# Reading an Antibody Interface on a Family 13 Glycosyl Hydrolase Domain

Target, a glycosyl hydrolase family 13 catalytic domain-containing protein: MTVTYTWWKDATVYQVWPASYKDSNGDGVGDIPGILSTLDYIKSLGIDVIWLSPMYDSPQDDMGYDISDYENVYPKYGTLEDMDKLISEVHSRGMKLILDLVINHTSSEHKWFKESRSSKSNPKRDWYIWKPPKYDAEGNRHPPNNWGSYFSGSAWKYDEATDEYYLHLFAESQPDLNWENEETRNAIYDSALSFSVQEGY

Starting antibody Fv, heavy and light chains: VH: QVQLVQSGAEVKKPGSSVKVSCKASGYTSDYAKMNWVRQAPGQGLEWMGRIKPYDGDTDYNGKFKGRVTITADKSTSTAYMELSSLRSEDTAVYYCARELIFNGVMAYWGQGTLVTVSS VL: DIVMTQTPLSLPVTPGEPASISCRSSKSVENPAGYNKLYWYLQKPGQSPQLLIYQASRRASGVPDRFSGSGSGTDFTLKISRVEAEDVGVYYCAQGLQSPVTFGGGTKVEIK

Folding the sequences together gives this model.
């Protein structure tokens, strides 16, 4: 039997923001055990897919979208075991779990960026977008262009160690990844997308 | 909370086969890969292979040259490891080890099954 | 196959003192994303192995902070800052970058 049914077109999606959904331990922050305690309720609403906003390890400068480690869970939300249980219990109820993929940028605390900024010759230098300064007629240093960040100010941040600017379309703590670099694409596929492939995306 | 309970100890003759079971309880998922690791008496750990129950995808250590077959029964949350053409050097404790789904770490281990191969 | 070499093979320690175990791989265990697929396990006497460290340096849930992992590429170290009686057993490093998964030969930690 050949089936071309696109199940996601008919799916009912329920988005969960971990920090604000359900606090299970009284620390004022929602957490994964809190989400776990509500799965029967969510199922009773007729939900097919739970969309989990970012729960990856993060400095939390942009509500979890500034990811520092795609293979770990932000400690206040829970443990790897809590996440493992959540995935299992969602599936046991006939639902799917979608993780919010944050692949345009990383945290400036991510080891990739720390390596990238360490020197111009580092193998990860072009995993991010670096440009040399421009100078005006008076010798004043300026960003490579006049792009503004989505949040405010220039989209370019000067790095004194290598005398170059890095691109951050969002916060300065969220340097943009260079998607034209094949190694960068492969690294994101190997780290951030591996769970999504297991779900059949 | 996840528990892996393995079948009991076995005594086998050379040339025969053994099939060890590993039943998961607590919470379970077909996406959680199950690994098999053995330990000969007084020796270190040796990985034999793993299975992803969802699609039956297997990955074997070539050292065993097709003597090992790993299977899973999704309806009972039970994985099996069968080792054929047994030799005395196959005497070992056989462990199952479940990976965490999120990042593939072998976090949950069964109690082990002693298989003794003697004439 | 990636060969994992542990030293020392035996490590007698006095309670309260530090211990250090070395693990060296024949090839880098760092994946393209920069994650070291290097793990540490403890097998206490009569027990199954238990996970201590993953990603070379991350402690598993419930593992005391006296355990720390470090290193990258091919050279890794497990440190116990103050050894306790319950830390006795055989420690194994393992790599999960490349099939087959391979373990070090083990380091037996015991009280003097």
């Amino acid at each position: 039997m050949t089936v071309t049914y696109t199940w996601w077109k008919d799916a009912t999606v329920y988005q969960v923001w971990p920090a604000s959904y359900k606090d299970s331990n009284g620390d004022g922050v929602g957490d994964i055990p809190g989400i776990l305690s509500t799965l029967d309720y969510i199922k009773s609403l007729g939900i097919d897919v739970i969309w989990l906003s970012p729960m990856y390890d993060s400095p939390q400068d942009d509500m979890g979208y500034d990811i520092s480690d795609y293979e770990n869970v932000y400690p206040k939300y829970g443990t790897l075991e809590d996440m493992d249980k959540l995935i299992s219990e969602v599936h046991s109820r006939g639902m799917k779990l979608i993780l919010d993929l944050v692949i345009n940028h990383t945290s400036s605390e991510h080891k990739w960026f720390k390596e990238s900024r360490s020197s111009k010759s580092n193998p990860k230098r072009d995993w991010y977008i670096w440009k040399p300064p421009k100078y005006d007629a008076e010798g004043n240093r300026h960003p490579p262009n006049n792009w503004g960040s989505y949040f405010s100010g220039s989209a370019w941040k000067y790095d004194e160690a290598t005398d170059e600017y890095y691109l951050h379309l969002f916060a300065e703590s969220q340097p943009d990844l260079n998607w034209e670099n094949e190694e960068t694409r492969n690294a994101i596929y190997d780290s951030a997308l591996s769970f999504s492939v297991q779900e059949g995306y | 909370q996840v528990q892996l309970v393995q079948s009991g100890a076995e005594v086998k003759k050379p040339g025969s086969s053994v099939k060890v079971s590993c039943k998961a309880s607590g919470y379970t998922s077909d996406y959680a890969k199950m690994n098999w690791v053995r330990q000969a008496p007084g020796q270190g750990l040796e990985w034999m292979g793993r299975i992803k129950p969802y699609d039956g995808d297997t990955d074997y250590n070539g050292k065993f040259k097709g003597r090992v077959t790993i299977t899973a029964d999704k309806s009972t949350s039970t994985a099996y490891m069968e080792l054929s053409s047994l030799r005395s050097e196959d005497t070992a404790v056989y462990y199952c080890a479940r990976e965490l789904i999120f990042n593939g770490v072998m976090a949950y281990w069964g109690q082990g099954t002693l298989v003794t191969v003697s004439s | 196959d990636i060969v994992m070499t542990q030293t020392p093979l035996s490590l007698p320690v006095t309670p309260g003192e530090p211990a250090s175990i070395s693990c060296r791989s024949s090839k880098s265990v760092e994946n393209p994303a920069g994650y070291n697929k290097l793990y540490w396990y403890l097998q206490k006497p009569g027990q199954s192995p238990q996970l201590l460290i993953y990603q070379a340096s991350r402690r598993a849930s419930g593992v005391p902070d006296r355990f720390s992992g470090s290193g990258s590429g091919t050279d890794f170290t497990l440190k116990i800052s103050r050894v306790e009686a319950e830390d006795v057993g055989v420690y194994y490093c393992a790599q999960g970058l490349q099939s087959p998964v391979t373990f070090g030969g083990g380091t037996k930690v015991e009280i003097k």

Binder residues are always labelled heavy or light; unlabelled residues belong to the target. Numbering runs sequentially along each chain.

The site mixes acidic residues (D57, D69, E71, E81, D84, D190) with nonpolar ones (M55, L80, M83, I87, L99). In the starting model, heavy F102 packs among the nonpolar group and heavy R98 forms a salt bridge with D84. Light K37 pairs with E71, and light R58 with D57 and D69. All structures and binding effects described here are computed, not measured.

Each step tests replacements on the incumbent, the best design so far.

## 1. Heavy I101Y/F102L

These replacements alter two neighbors in CDR-H3. The calculation strongly disfavors the pair, and the incumbent stays. Heavy I101 packs on I87 and F195, while heavy F102 reaches M55, Y56, E71, N72, L80, M83 and L99. Neither new side chain is placed with confidence, so the model cannot say which one does the damage.

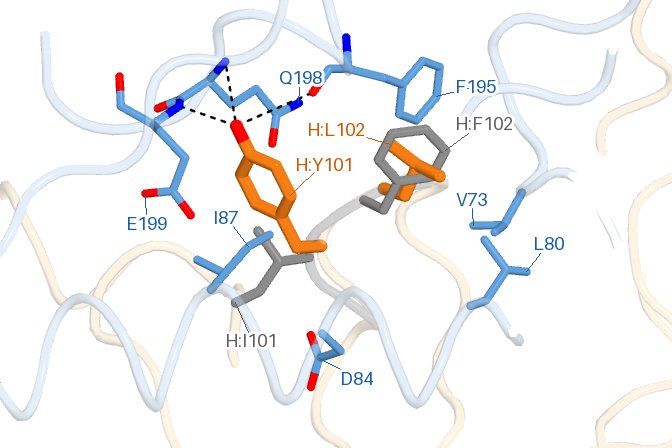
Heavy I101Y and F102L near L80, D84, I87 and F195, with the old side chains gray, the new ones orange and the target's residues blue. Only one of the repeated predictions is pictured each time, with dashes for its possible hydrogen bonds; the text follows the consensus of the predictions, so the two can differ.

## 2. Heavy N103I, light N36W/S61H

One replacement is in CDR-H3, the others in CDR-L1 and CDR-L2. Together they are predicted to be harmless, with computed binding about level, and none is carried forward. Heavy N103 gives up its hydrogen bond to the backbone of E71, but I103 packs on E71 and L80. Light H61 trades a hydrogen bond with E81 for packing on T79, and light W36 finds no steady contact. Gains and losses may roughly cancel.

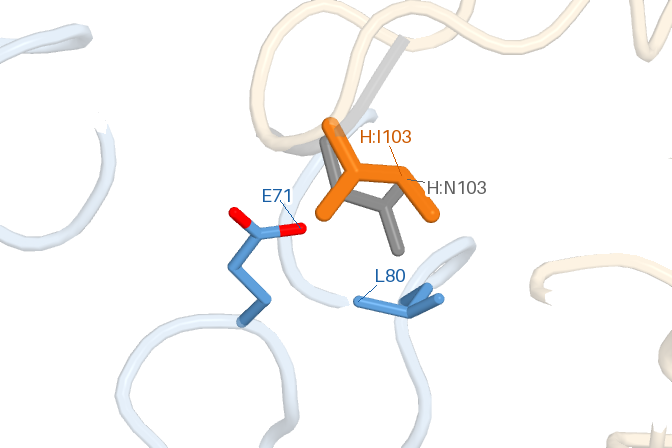
Heavy N103I beside E71 and L80.

## 3. Heavy I101Q, light P32S

This step returns to CDR-H3 and adds a CDR-L1 position. Computed binding goes up, and both replacements enter the incumbent. The Q101 side chain hydrogen-bonds to D84 and S88, keeps packing on I87 and lets go of F195. Light S32 gains a hydrogen bond to D190, which P32 only approaches. Polar side chains probably suit these polar neighbors, though the pair shares the credit.

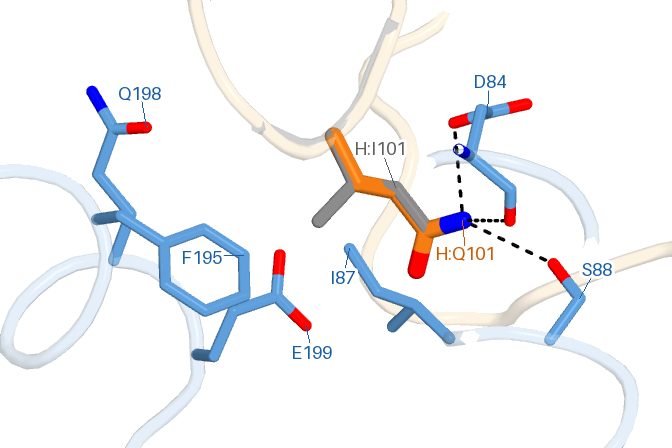
Heavy I101Q near D84, I87, S88 and F195.

## 4. Heavy D30T, light P100S

These positions lie in CDR-H1 and CDR-L3. The calculation favors the pair, which joins the incumbent. Neither position has a steady target contact before or after, so the contacts do not explain the gain.

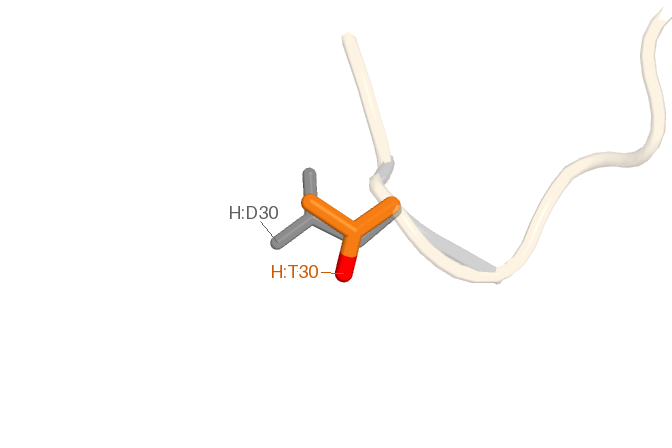
Heavy D30T, with no target residue close enough to be drawn.

## 5. Heavy Q101I, light S32P

Both positions go back to their starting residues. Computed binding goes down by a large margin, and the incumbent keeps Q101 and S32. The side-chain hydrogen bonds to D84, S88 and D190 vanish, while I101 regains packing on F195. Light Y35 and Q55 also lose hydrogen bonds to E71. The likely lesson is that nonpolar packing does not repay the lost polar contacts, but the two positions again move together.

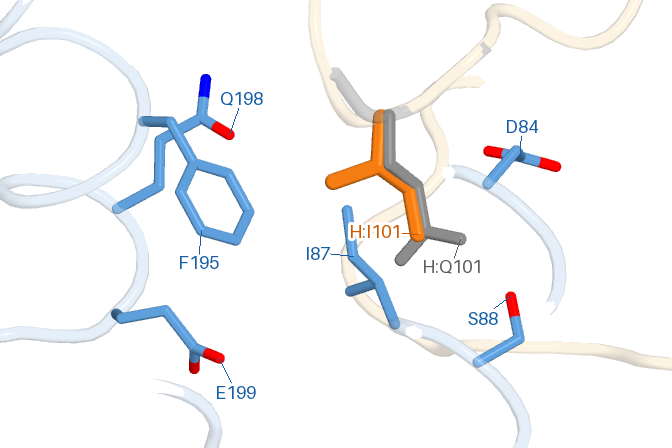
Heavy Q101I near D84, I87, S88 and F195.

## 6. Heavy L100H, light Q55K

A CDR-H3 leucine and a CDR-L2 glutamine are replaced. The pair is predicted to be very harmful and is dropped. Heavy L100 packs on L80 and D84, and light Q55 hydrogen-bonds to E71 and N72; neither replacement settles into a confident position. Histidine is more polar than leucine, which may suit L80 poorly, but the fault cannot be assigned.

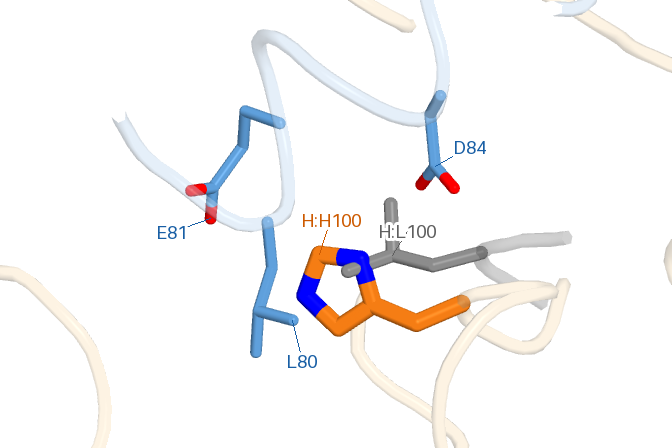
Heavy L100H near L80, E81 and D84.

## 7. Heavy K33Y, light Y54F

Here a CDR-H1 lysine changes along with a framework tyrosine beside CDR-L2. The calculation disfavors the pair heavily, and the incumbent holds. Heavy position 33 has no steady target contact with either residue. Light F54 still packs on L80 but, lacking a hydroxyl, loses the hydrogen bond to N72. Light Q55 and R58 also lose contacts with N72, so the harm may lie on this side, though the pairing leaves that open.

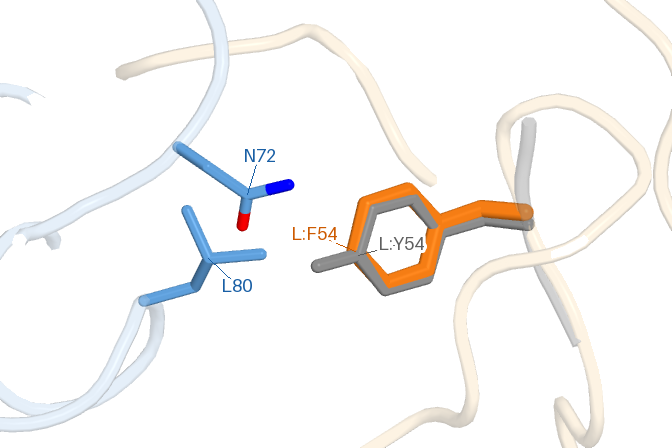
Light Y54F beside N72 and L80.

## 8. Heavy L100R/F102L

Both replacements fall in CDR-H3. Computed binding drops far below the incumbent, which is retained. R100 forms salt bridges with E81 and D84, yet heavy R98 loses its own with D84, and heavy Y27 loses its hydrogen bond there. L102 no longer touches Y56, E71, N72 or L99. The new charge probably competes with R98 for D84 rather than simply adding to it.

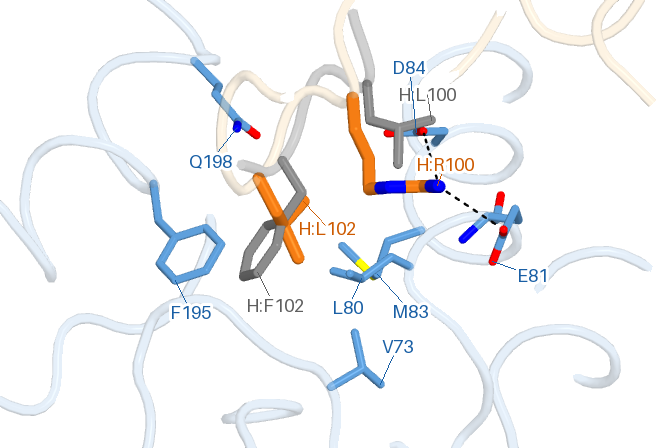
Heavy L100R and F102L near L80, E81, M83, D84 and F195.

## 9. Light S32Q/Y35F

Two CDR-L1 positions change. The pair is predicted to be very harmful and goes no further. Q32 lies near D190 without the hydrogen bond S32 makes. F35 still packs on D69 and E71 but loses the hydrogen bonds to D69 and to the backbones of Y70 and E71. Phenylalanine's lack of a polar group is a likely part of the problem.

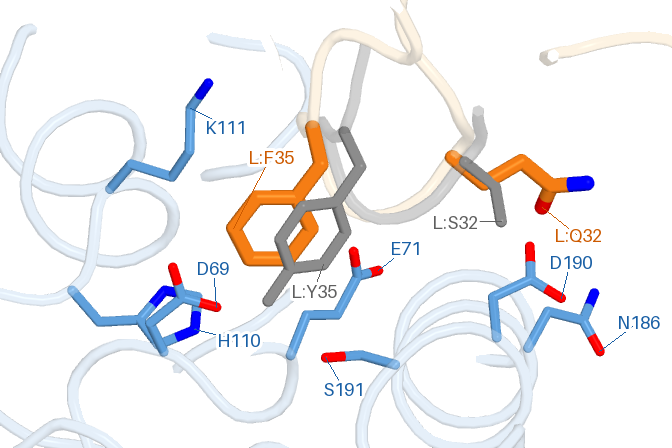
Light S32Q and Y35F near D69, E71, N186 and D190.

## 10. Light S32T/Y54F

CDR-L1 position 32 is tested again, with the framework tyrosine. The calculation disfavors this pair too, and the incumbent remains. T32 keeps the hydrogen bond to D190. F54 packs on N72 and L80 but cannot hydrogen-bond to N72, and light Y35 loses its bond to the backbone of E71. Since threonine keeps its key contact, the lost tyrosine hydroxyl is the more plausible cause, not a proven one.

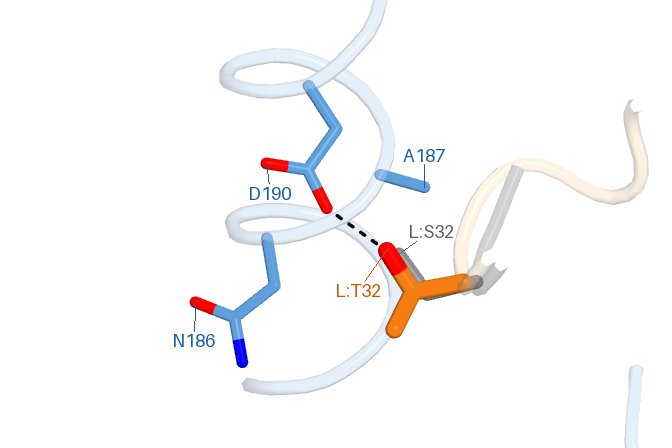
Light S32T near N186, A187 and D190.

## 11. Heavy Y27W/Y31R

Both replacements are in CDR-H1. They are predicted to be harmless, leaving computed binding about equal, and are not carried forward. W27 reproduces the contacts of Y27: a hydrogen bond to D84 and packing on D84, K85 and S88. R31 still packs on H91 but brings its positive charge close to K96. One large aromatic residue probably stands in well for another at position 27.

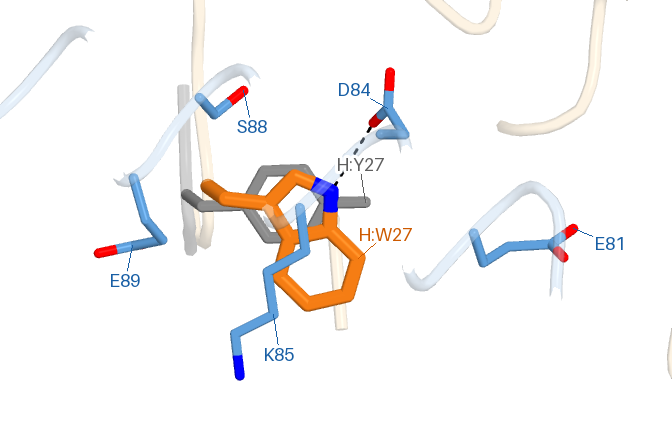
Heavy Y27W near D84, K85 and S88.

## 12. Heavy K52S, light S32L

A CDR-H2 lysine and the CDR-L1 serine are replaced. Computed binding falls sharply, and the incumbent is unchanged. Heavy K52 only skirts Q198 and E199, and S52 has no steady contact. Light L32 cannot form the hydrogen bond to D190, and light Y35 loses its bond to the backbone of E71. A nonpolar side chain probably suits D190 badly, although K52S may contribute.

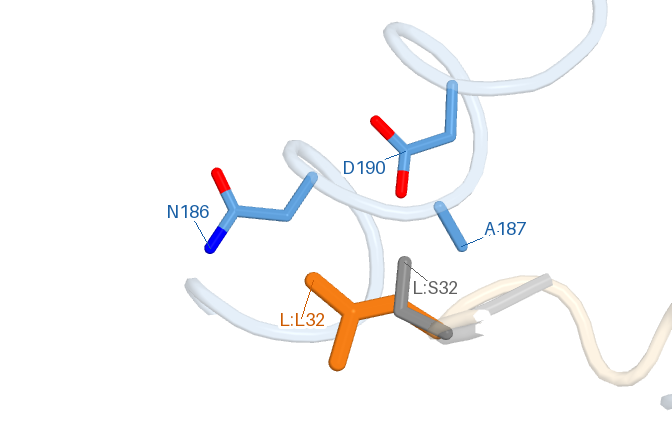
Light S32L near N186, A187 and D190.

## 13. Heavy Y31F/F102L

This step joins CDR-H1 to CDR-H3. The pair is predicted to be harmful and is set aside. F31 keeps H91 and adds packing on Q198 and E199. L102 gains F195 but loses Y56, E71, N72, M83 and L99. The smaller, non-aromatic leucine probably fills this area less well.

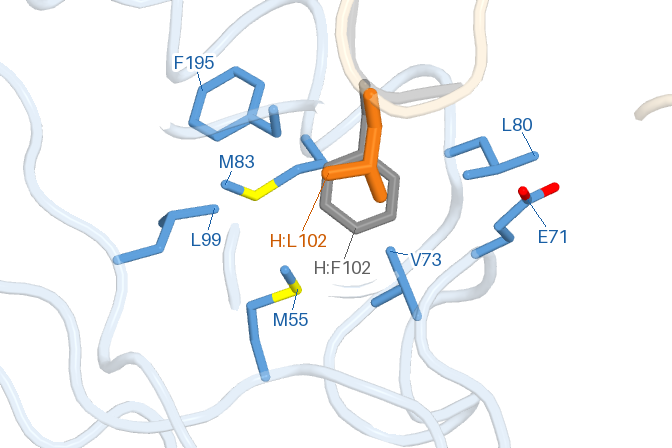
Heavy F102L near M55, L80, M83, L99 and F195.

## 14. Heavy T28Y/Y31W

Two CDR-H1 positions change. The calculation finds them harmless, about even with the incumbent, which is kept. Y28 gives up the backbone hydrogen bond to S88 that T28 makes, while neighboring heavy S29 begins to pack there. W31 holds H91 and adds Q198 and E199. These small exchanges may offset one another.

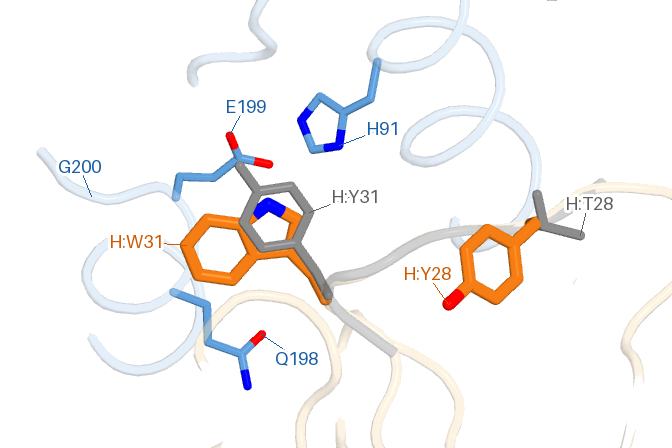
Heavy T28Y and Y31W near H91, Q198 and E199.

## 15. Heavy Y54D, light Y35R/S99G

The positions lie in CDR-H2, CDR-L1 and CDR-L3. The calculation favors the trio, and all three replacements enter the incumbent. Light R35 gives up the hydrogen bonds of Y35 but forms salt bridges with D69 and E71. Heavy position 54 and light position 99 have no steady contact before or after. Positive charge probably suits this acidic pair, yet the other two replacements may share the credit.

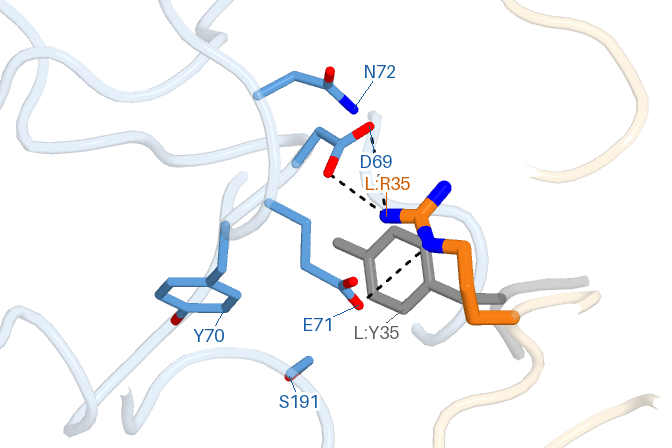
Light Y35R near D69, Y70 and E71.

## The resulting design

The last incumbent is the best overall. It carries heavy D30T/Y54D/I101Q and light P32S/Y35R/S99G/P100S, and its computed binding is far better than the start's. The predicted interface is only moderately confident.

Final design, heavy and light chains: VH: QVQLVQSGAEVKKPGSSVKVSCKASGYTSTYAKMNWVRQAPGQGLEWMGRIKPDDGDTDYNGKFKGRVTITADKSTSTAYMELSSLRSEDTAVYYCARELQFNGVMAYWGQGTLVTVSS VL: DIVMTQTPLSLPVTPGEPASISCRSSKSVENSAGRNKLYWYLQKPGQSPQLLIYQASRRASGVPDRFSGSGSGTDFTLKISRVEAEDVGVYYCAQGLQGSVTFGGGTKVEIK

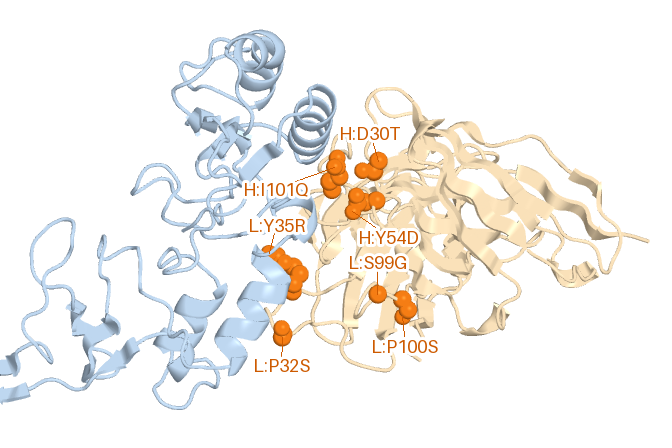
The whole final complex, with the target pale blue, the binder pale orange and the side chains that differ from the start shown as orange spheres.

## What this target wants from a binder

The predictions favor a large aromatic side chain at heavy 102, set among M55, Y56, M83 and L99; leucine there loses in every pairing tried. Heavy 100 is best left as leucine beside L80, since histidine and arginine both fare badly in company. At heavy 101, glutamine suits D84 and S88 better than isoleucine, though position 32 changes each time those two are exchanged.

On the light chain, position 32 favors a small hydroxyl side chain facing D190. Proline, leucine and glutamine all belong to losing pairs, and threonine remains unresolved. Position 35 favors arginine toward D69 and E71, and phenylalanine is best avoided. Tyrosine at light 54 looks worth keeping for N72, as both pairs that remove its hydroxyl lose.

Heavy 27, 28 and 31 appear more tolerant. Heavy R98 and light K37 and R58 also meet acidic residues, but they are never varied, so their importance is inferred from contacts alone. The broad advice is to match acidic residues with positive or hydrogen-bonding groups, keep the nonpolar area filled, and avoid new charges that compete with an existing salt bridge.